# Reading an Acidic Pocket: A Nanobody on the Response Regulator PhoB

The most distinctive residue of this site is an aspartate at the end of a strand, the residue that typically accepts the phosphoryl group in response regulators. The target is PhoB, an OmpR-family response regulator from a Patescibacteria group bacterium, and the binder is a nanobody. Structures and outcomes alike are computed, not measured: the effects described here are plausible predictions from a structural model, and none has been verified.

Target sequence: MTDTRFILVAEDDPVLKNLLGHTFAGKYQTLYASNGQEALDLFEANKPAAVLLDLMMPGVDGFAVIEGIRKRTDEYKGVPIIVVSNLGQQKDIDRAKTLGANEYLVKAEVSVEEIVAKIESVLQGTTPAV

Starting nanobody sequence: QVQLVESGGGSVQPGESLRLSCQASGRISSNFAMAWYRQAPGKQRELVARIIASGRATYGDSAWGRFTISRDNTRNTVYLQMTSLNVEDTAVYYCNGDEIIPTGTYRFRVYWGRGTQVTVSS

Predicted starting complex, target first:
Amino acid sequence: MTDTRFILVAEDDPVLKNLLGHTFAGKYQTLYASNGQEALDLFEANKPAAVLLDLMMPGVDGFAVIEGIRKRTDEYKGVPIIVVSNLGQQKDIDRAKTLGANEYLVKAEVSVEEIVAKIESVLQGTTPAV
Amino acid sequence: QVQLVESGGGSVQPGESLRLSCQASGRISSNFAMAWYRQAPGKQRELVARIIASGRATYGDSAWGRFTISRDNTRNTVYLQMTSLNVEDTAVYYCNGDEIIPTGTYRFRVYWGRGTQVTVSS
């Protein structure tokens, strides 16, 4: 346990959760939140090394989750946040990035493998090769 | 490959109800999720409600307590029962569907309907 970093996955899709769980088995521990409040609670309790966030969760607005993390006063304020969403309008992308998301991935434009690669890149402290 | 066709929109007075329907035509996967979004003039598209294949539903803030999403998997149809409508519910309502398909890589397939107009005015 102590050698394995947590990835917080705030995503409601059971297929995506299952794929991420299989991909990260033996590498990282995954925490699943089905709503924004649960995401913030799990973040506080476990201090994950990365957050994958769907903006369209029930309850607390996904934008509010980004803001809640970024207003912290400790080192976890700077955790990498990767947004994944069906919403691809520039205004949604800009708002998420302005609030502090590191990446915004539009579901229609990416594969699950690309999401996994982005998560792994931020966990290793490197950006994918230019 | 999959087409989403909305119906049931129209003009109503405040306090009235409408029921929207959306049928997915074509081959969909067993994990096909369906949703209703809406976009009022000058506003961003927002989630109204989403329902996954197992029937578990989630609701956006604008829908809470007034709208109910349901699905009929034998007809590949999702419904939105809207009650206690008010002027702020005036929007184009869009059906959305998504699924993850393992074709070489795992990819999302995301589908949008053309939308159906709901107008609430007195």

Numbering runs sequentially along each chain as shown. The distinctive aspartate is the target's D54. Close by lie three more acids, E11, D12 and D13, while K107 supplies a positive charge. Beside this polar pocket, L16, L19, V112 and I115 form a greasy helical face. The starting nanobody addresses the acids with R50 and R56 from CDR2, and the helices mostly with CDR3.

## CDR3 on the helical face

The T105Y/Y106R change, in CDR3, is predicted to hurt binding. In the starting design, T105 packs against the target's E113, while Y106 lies on L19, V112 and E113 and its backbone hydrogen-bonds to V112 and E113. The model gives no dependable placement for the variant, so its new contacts cannot be read. One likely cost is the loss of an aromatic ring from the greasy surface at 106. The starting design remains the incumbent.

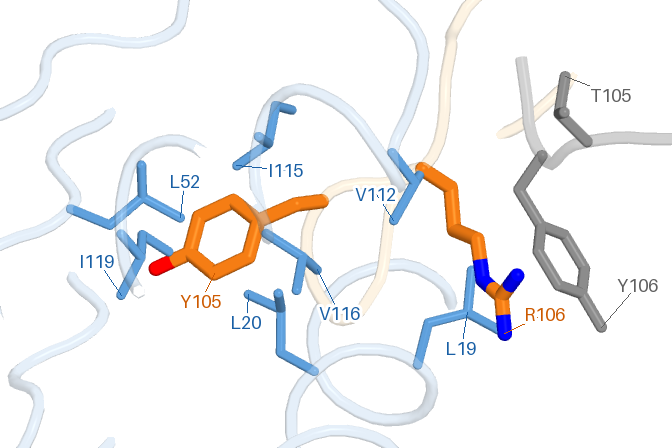
T105Y and Y106R near the target's L19, V112 and I115, laid onto the earlier design's pose, with the old side chains in gray, the new ones in orange and target residues in blue. The close-ups each come from a single predicted structure, whose polar contacts are dashed; a bond that most other predictions lack is treated as absent in the text.

Introducing D98S/F108Y into CDR3 is predicted to decrease the nanobody's affinity for the target. D98 hydrogen-bonds to the target's N86 despite sitting near the like-charged D13; F108 packs on L16, K107, V112 and I115. The variant's own contacts are too uncertain to compare. Tyrosine's added hydroxyl may suit this largely nonpolar surface poorly, but the pair leaves each mutation's share open. The incumbent stays.

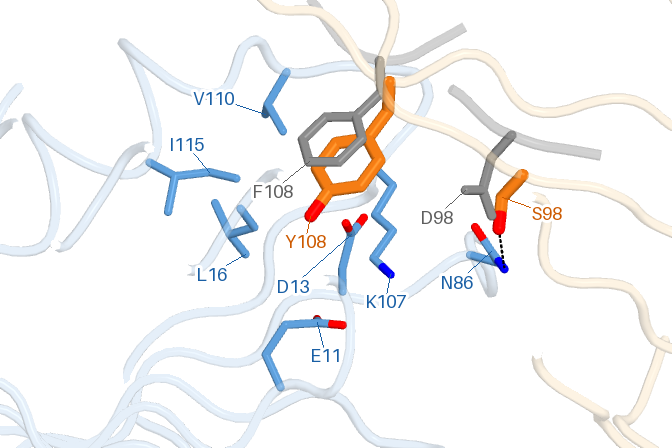
D98S and F108Y, with the target's D13, L16, N86, K107 and I115.

It seems that the I52L/V110T variant binds the target less strongly than the incumbent, by the model's prediction. I52, in CDR2, packs on the target's P14; V110, in CDR3, packs on N86, K107 and A108. Again no reliable set of new contacts emerges. Threonine is more polar than valine, which may weaken the packing at 110. The incumbent is unchanged.

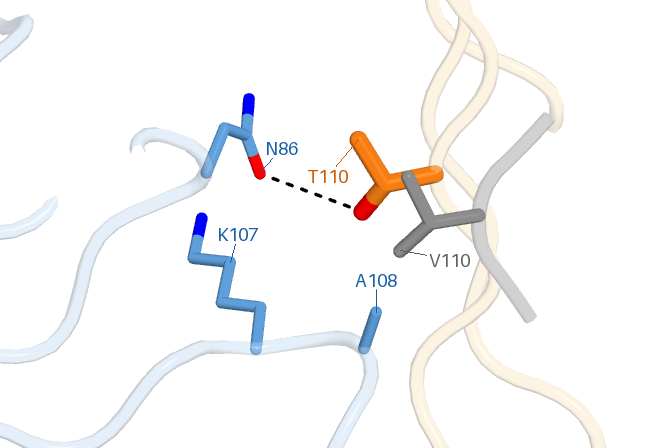
V110T beside the target's N86, K107 and A108.

## The acidic loop and K107

The T58S/D98E change is predicted to help binding. S58, in CDR2, keeps the packing of T58 on the target's P58. E98, in CDR3, keeps the hydrogen bond to N86 and adds packing and a salt bridge with K107, though it now sits near two like charges, E11 and D13. Glutamate's extra length probably lets it engage the lysine, although the pair does not isolate its effect. This variant becomes the incumbent, carrying S58 and E98 forward.

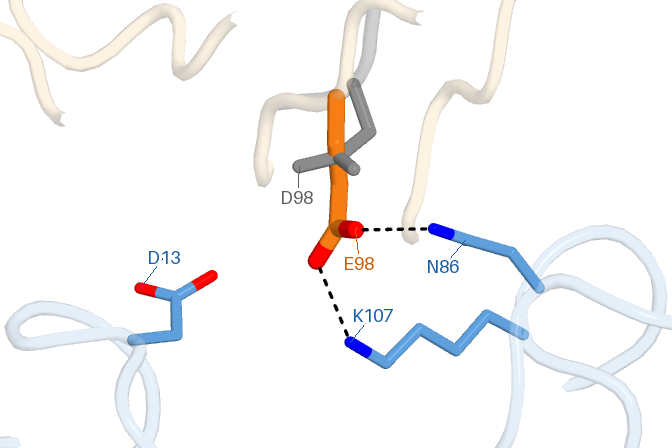
D98E among the target's D13, N86 and K107.

Introducing R56L/R107H into the binder is predicted to decrease its affinity for the target. R56, in CDR2, forms a salt bridge with the target's D12 and a hydrogen bond to its backbone; L56 only grazes that residue. In CDR3, H107 still packs on S111, as R107 does. The missing charge at 56 is the likelier cause, since leucine cannot pair with an acid. The incumbent holds.

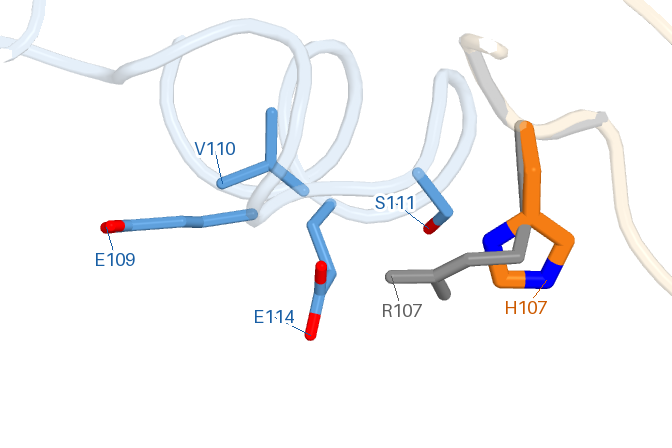
R107H near the target's V110, S111 and E114.

It seems that the R56K/N96D variant binds the target far less strongly than the incumbent, as modelled. R56 again gives up its place at D12, this time to another positive side chain, while N96, in CDR3, has only a marginal contact with N86. The variant's pose is not trustworthy enough to show what replaces them. Lysine keeps the charge, so charge at 56 alone does not explain so large a loss. The incumbent stands.

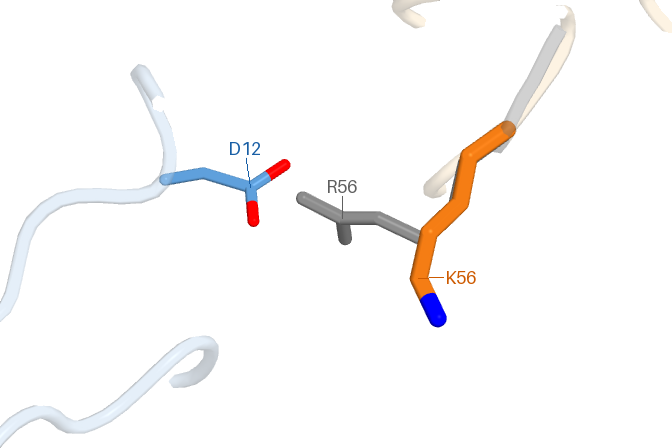
R56K facing the target's D12, laid onto the earlier design's pose.

The E98I/I100V change, within CDR3, is predicted to hurt binding badly. E98 holds K107 through a salt bridge, and I100 packs on the target's V15, L16 and L19. The new contacts cannot be resolved with confidence. Isoleucine cannot pair with the lysine, and valine offers less bulk to the helix; either could contribute. The incumbent is retained.

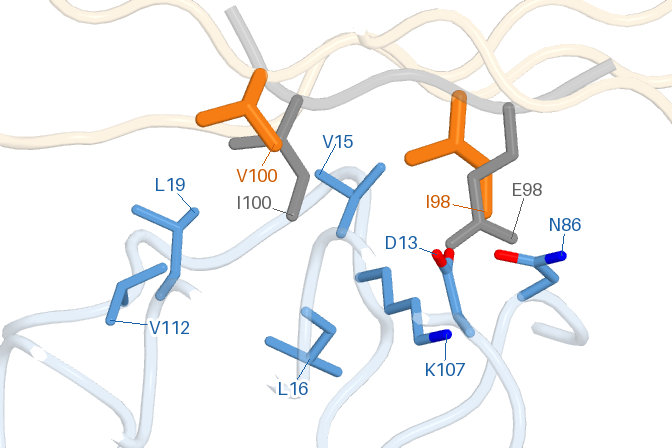
E98I and I100V, with the target's D13, V15, L16, L19 and K107.

## The aromatic center of CDR3

Introducing Y106W/V110I into the binder is predicted to increase its affinity for the target greatly. W106 preserves everything Y106 does: packing on L19, V112 and E113, and backbone hydrogen bonds to V112 and E113. I110 packs on N86 and A108, as V110 does, and also on K107. Both new side chains are larger and offer more nonpolar surface, a plausible source of the gain, but their shares cannot be separated. W106 and I110 join the incumbent.

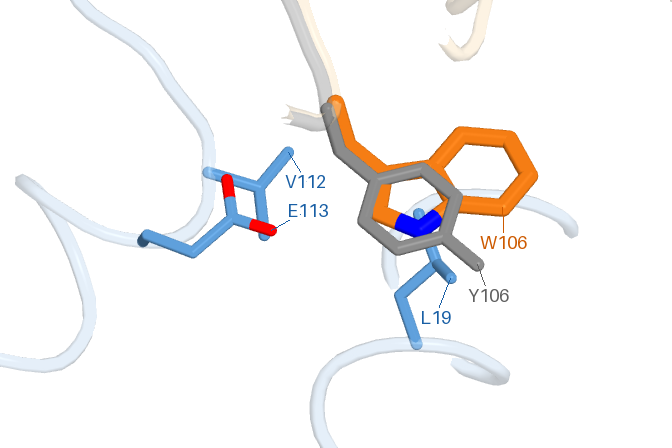
Y106W over the target's L19, V112 and E113.

It seems that the T105S/F108Y variant binds the target less strongly than the incumbent, according to the model. S105 makes only slight contact with S111 and E113. Y108 keeps K107 but loses L16, V112 and I115. Elsewhere, R50 gains a salt bridge with D54, while I52 loses P14 and R56 loses its hydrogen bond to the backbone of D12. The lost nonpolar packing at 108 probably matters, as tyrosine is the more polar ring. The incumbent stays.

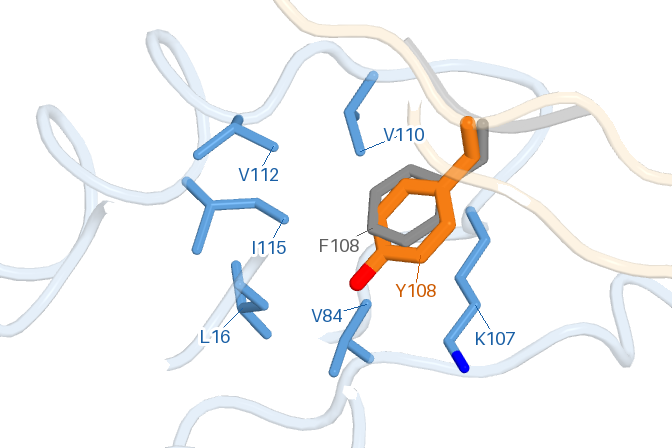
F108Y, with the target's L16, K107, V112 and I115.

The N96L/W106I change is predicted to hurt binding severely. L96 now packs on the target's N86, and I106 keeps every listed contact of W106, so the contacts at these two positions do not explain the drop. Farther away, R56 loses its hydrogen bond to the backbone of D12, and CDR2's Y59 loses its backbone pairing with G59. Isoleucine's lack of an aromatic ring may contribute. The incumbent is kept.

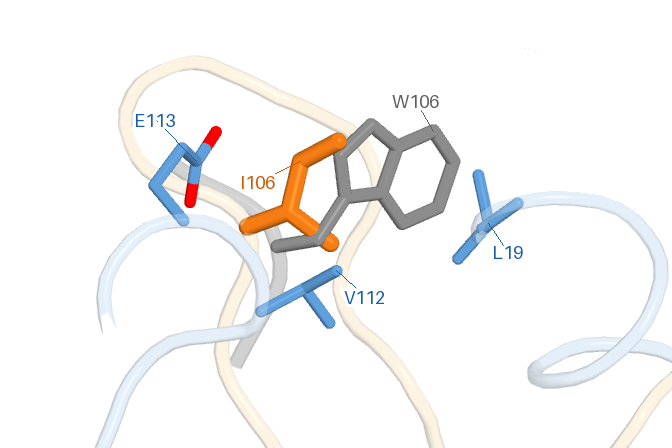
W106I against the target's L19, V112 and E113.

## P14 and its acidic neighbors

Introducing I52R/T105P into the binder is predicted to increase its affinity for the target. I52 packs only on P14; R52 packs on D12, D13 and P14 and forms salt bridges with both aspartates. P105 makes only light contact with S111 and E113, and W106 gains packing on V15. A positive charge beside two acids is the likelier benefit, though the mutations are not tested apart. R52 and P105 enter the incumbent.

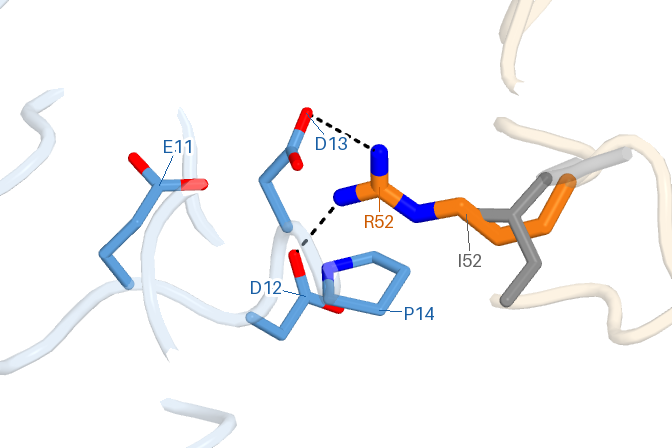
I52R among the target's E11, D12, D13 and P14.

It seems that the E98D/I100K variant binds the target far less strongly than the incumbent, in the model's estimate. E98 pairs with K107, while I100 packs on D13, V15 and L16. No firm placement is available for the replacements. Lysine brings charge to a partly greasy contact, and the nearby D13 evidently does not make up for it. The incumbent remains.

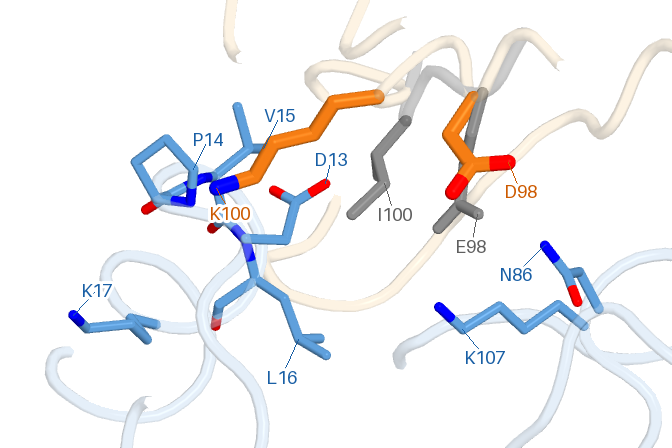
E98D and I100K near the target's D13, V15, L16 and K107, laid onto the earlier design's pose.

The E98I/P105R change is predicted to hurt binding heavily. E98 has its salt bridge with K107 to lose; P105 has little more than a brush with S111 and E113. The variant's contacts remain unclear. Removing the negative charge opposite K107 is a reasonable suspect, and an arginine introduced near E113 does not compensate. The incumbent carries on.

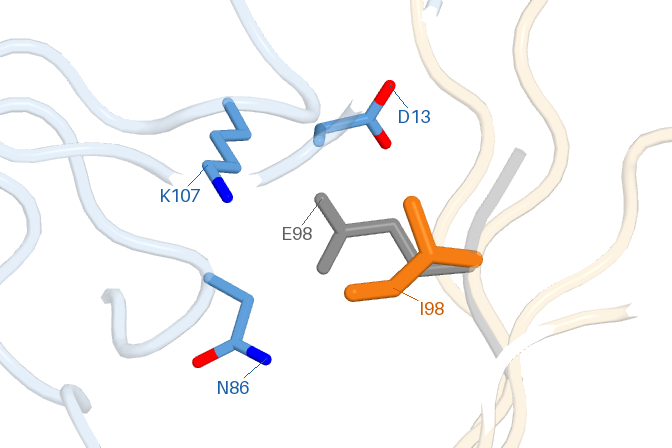
E98I beside the target's D13, N86 and K107, laid onto the earlier design's pose.

Introducing N31Y/R52Y into the binder is predicted to decrease its affinity for the target. In CDR1, Y31 packs on V15 just as N31 does. Y52 stays busy, packing on D12, D13 and P14 and hydrogen-bonding to both aspartates, but the salt bridges of R52 are gone. W106 also loses V15, while S58 gains a hydrogen bond to D12. Tyrosine's neutrality probably makes it a weaker partner for the acids. The incumbent holds its place.

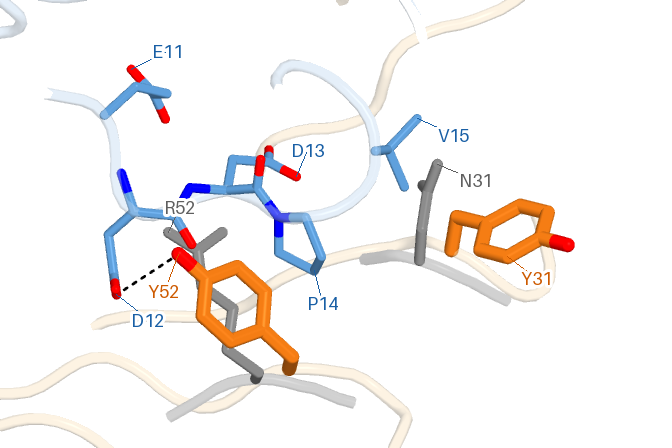
N31Y and R52Y, with the target's D12, D13, P14 and V15.

It seems that the R52T/E98D variant binds the target far less strongly than the incumbent, as computed. T52 retains only a faint contact with D12. D98 hydrogen-bonds to N86 but no longer engages K107, and it still sits near D13. R50 also loses its hydrogen bond to the backbone of M56. Losing salt bridges at both mutated positions offers a simple explanation. The incumbent is not replaced.

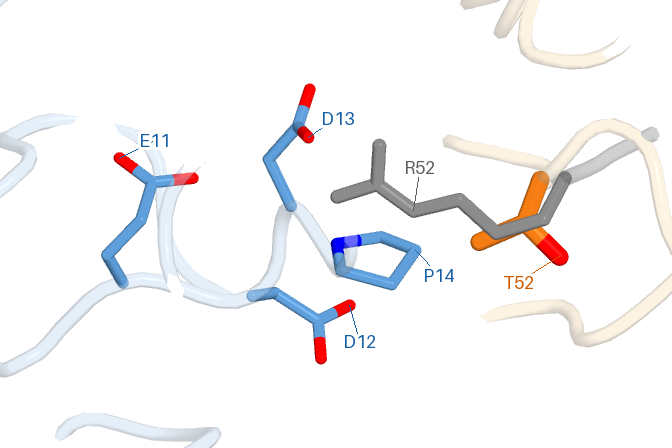
R52T near the target's E11, D12, D13 and P14.

## The rim and the K107 corner

The N31R/R107Y change is predicted to hurt binding strongly. R31 finds no lasting partner on the target, whereas N31 packs on V15. Y107 still packs on S111, as R107 does. R56 meanwhile loses its salt bridge with D12, which may account for part of the loss, but these contacts do not fully explain its size. The incumbent stays as it is.

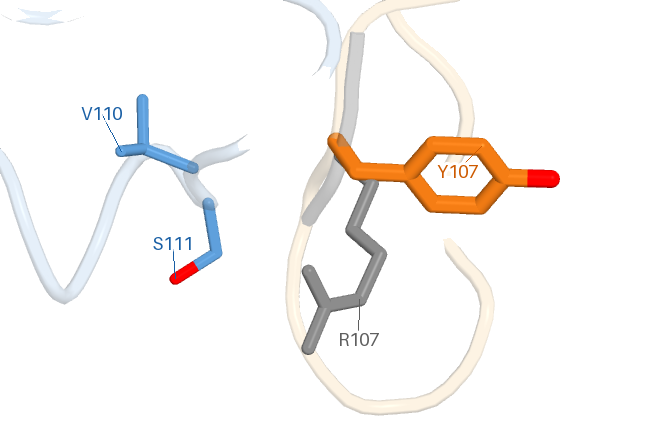
R107Y at the target's V110 and S111.

Introducing R56F/E98Q into the binder is predicted to decrease its affinity for the target. F56 has no stable contact where R56 binds D12. Q98 hydrogen-bonds to D13 and K107, but the salt bridge is lost. R50 gains one with D54, while R52 gives up its packing on D13 and P14. Two neutral side chains replacing two charged ones may explain the decline. The incumbent is carried forward.

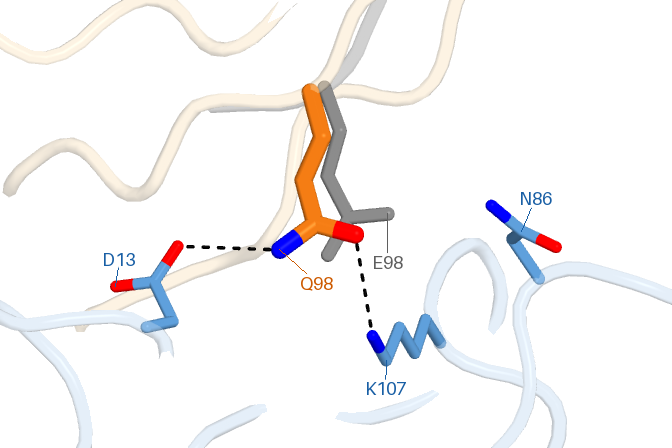
E98Q, with the target's D13, N86 and K107.

It seems that the F108L/I110Y variant binds the target far less strongly than the incumbent, by prediction. F108 covers L16, K107, V112 and I115, and I110 packs on N86, K107 and A108. The replacements have no well-defined contacts in the model. Leucine lacks the aromatic ring, and tyrosine brings a polar group to 110; which matters more is unknown. The incumbent is unchanged.

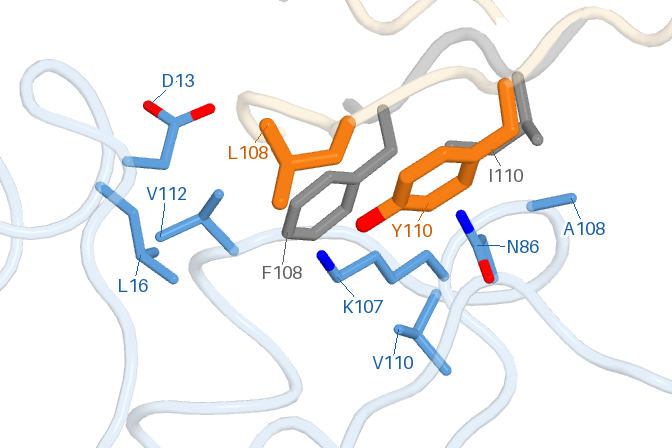
F108L and I110Y around the target's L16, N86, K107, A108 and V112, laid onto the earlier design's pose.

## What this target wants from a binder

The overall best design is the I52R/T105P variant. Relative to the start it carries I52R, T58S, D98E, T105P, Y106W and V110I, and it is predicted to bind far more strongly.

Best design sequence: QVQLVESGGGSVQPGESLRLSCQASGRISSNFAMAWYRQAPGKQRELVARIRASGRASYGDSAWGRFTISRDNTRNTVYLQMTSLNVEDTAVYYCNGEEIIPTGPWRFRIYWGRGTQVTVSS

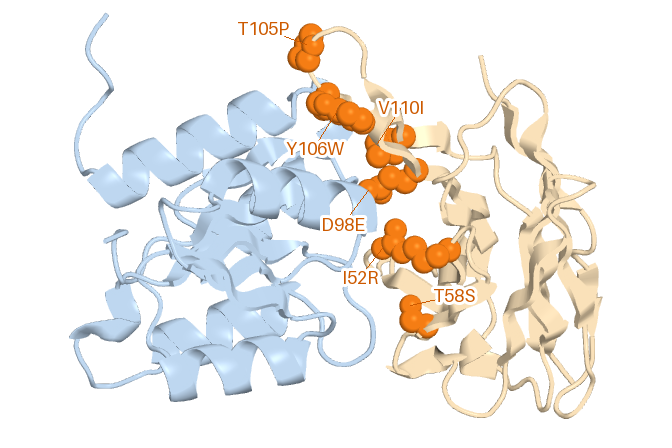
The whole complex, with the target in pale blue, the binder in pale orange and the side chains that differ from the start as orange spheres.

The predictions favor positive charge facing the target's D12 and D13. Arginine is the preferred choice at binder positions 52 and 56; leucine, tyrosine and threonine at 52, and leucine, lysine and phenylalanine at 56, all appear in weaker variants. Opposite K107, position 98 favors a glutamate. Aspartate serves in the starting design, but its later returns, like serine, isoleucine and glutamine, come with losses.

On the greasy helical face, the predictions favor a large aromatic at 106, with tryptophan in the best design, and phenylalanine at 108, where both tyrosine and leucine accompany losses. Isoleucine suits 100, and a branched nonpolar side chain suits 110. Polar or charged replacements at these positions are best avoided.

Positions 58 and 105 touch the target more lightly, and the best design accepts changes at both. Positions 31, 96 and 107 are less clear: every change there coincides with a loss, but always alongside another mutation. That caution applies throughout, because every variant pairs two mutations, and the lessons are firmest where different pairings point the same way.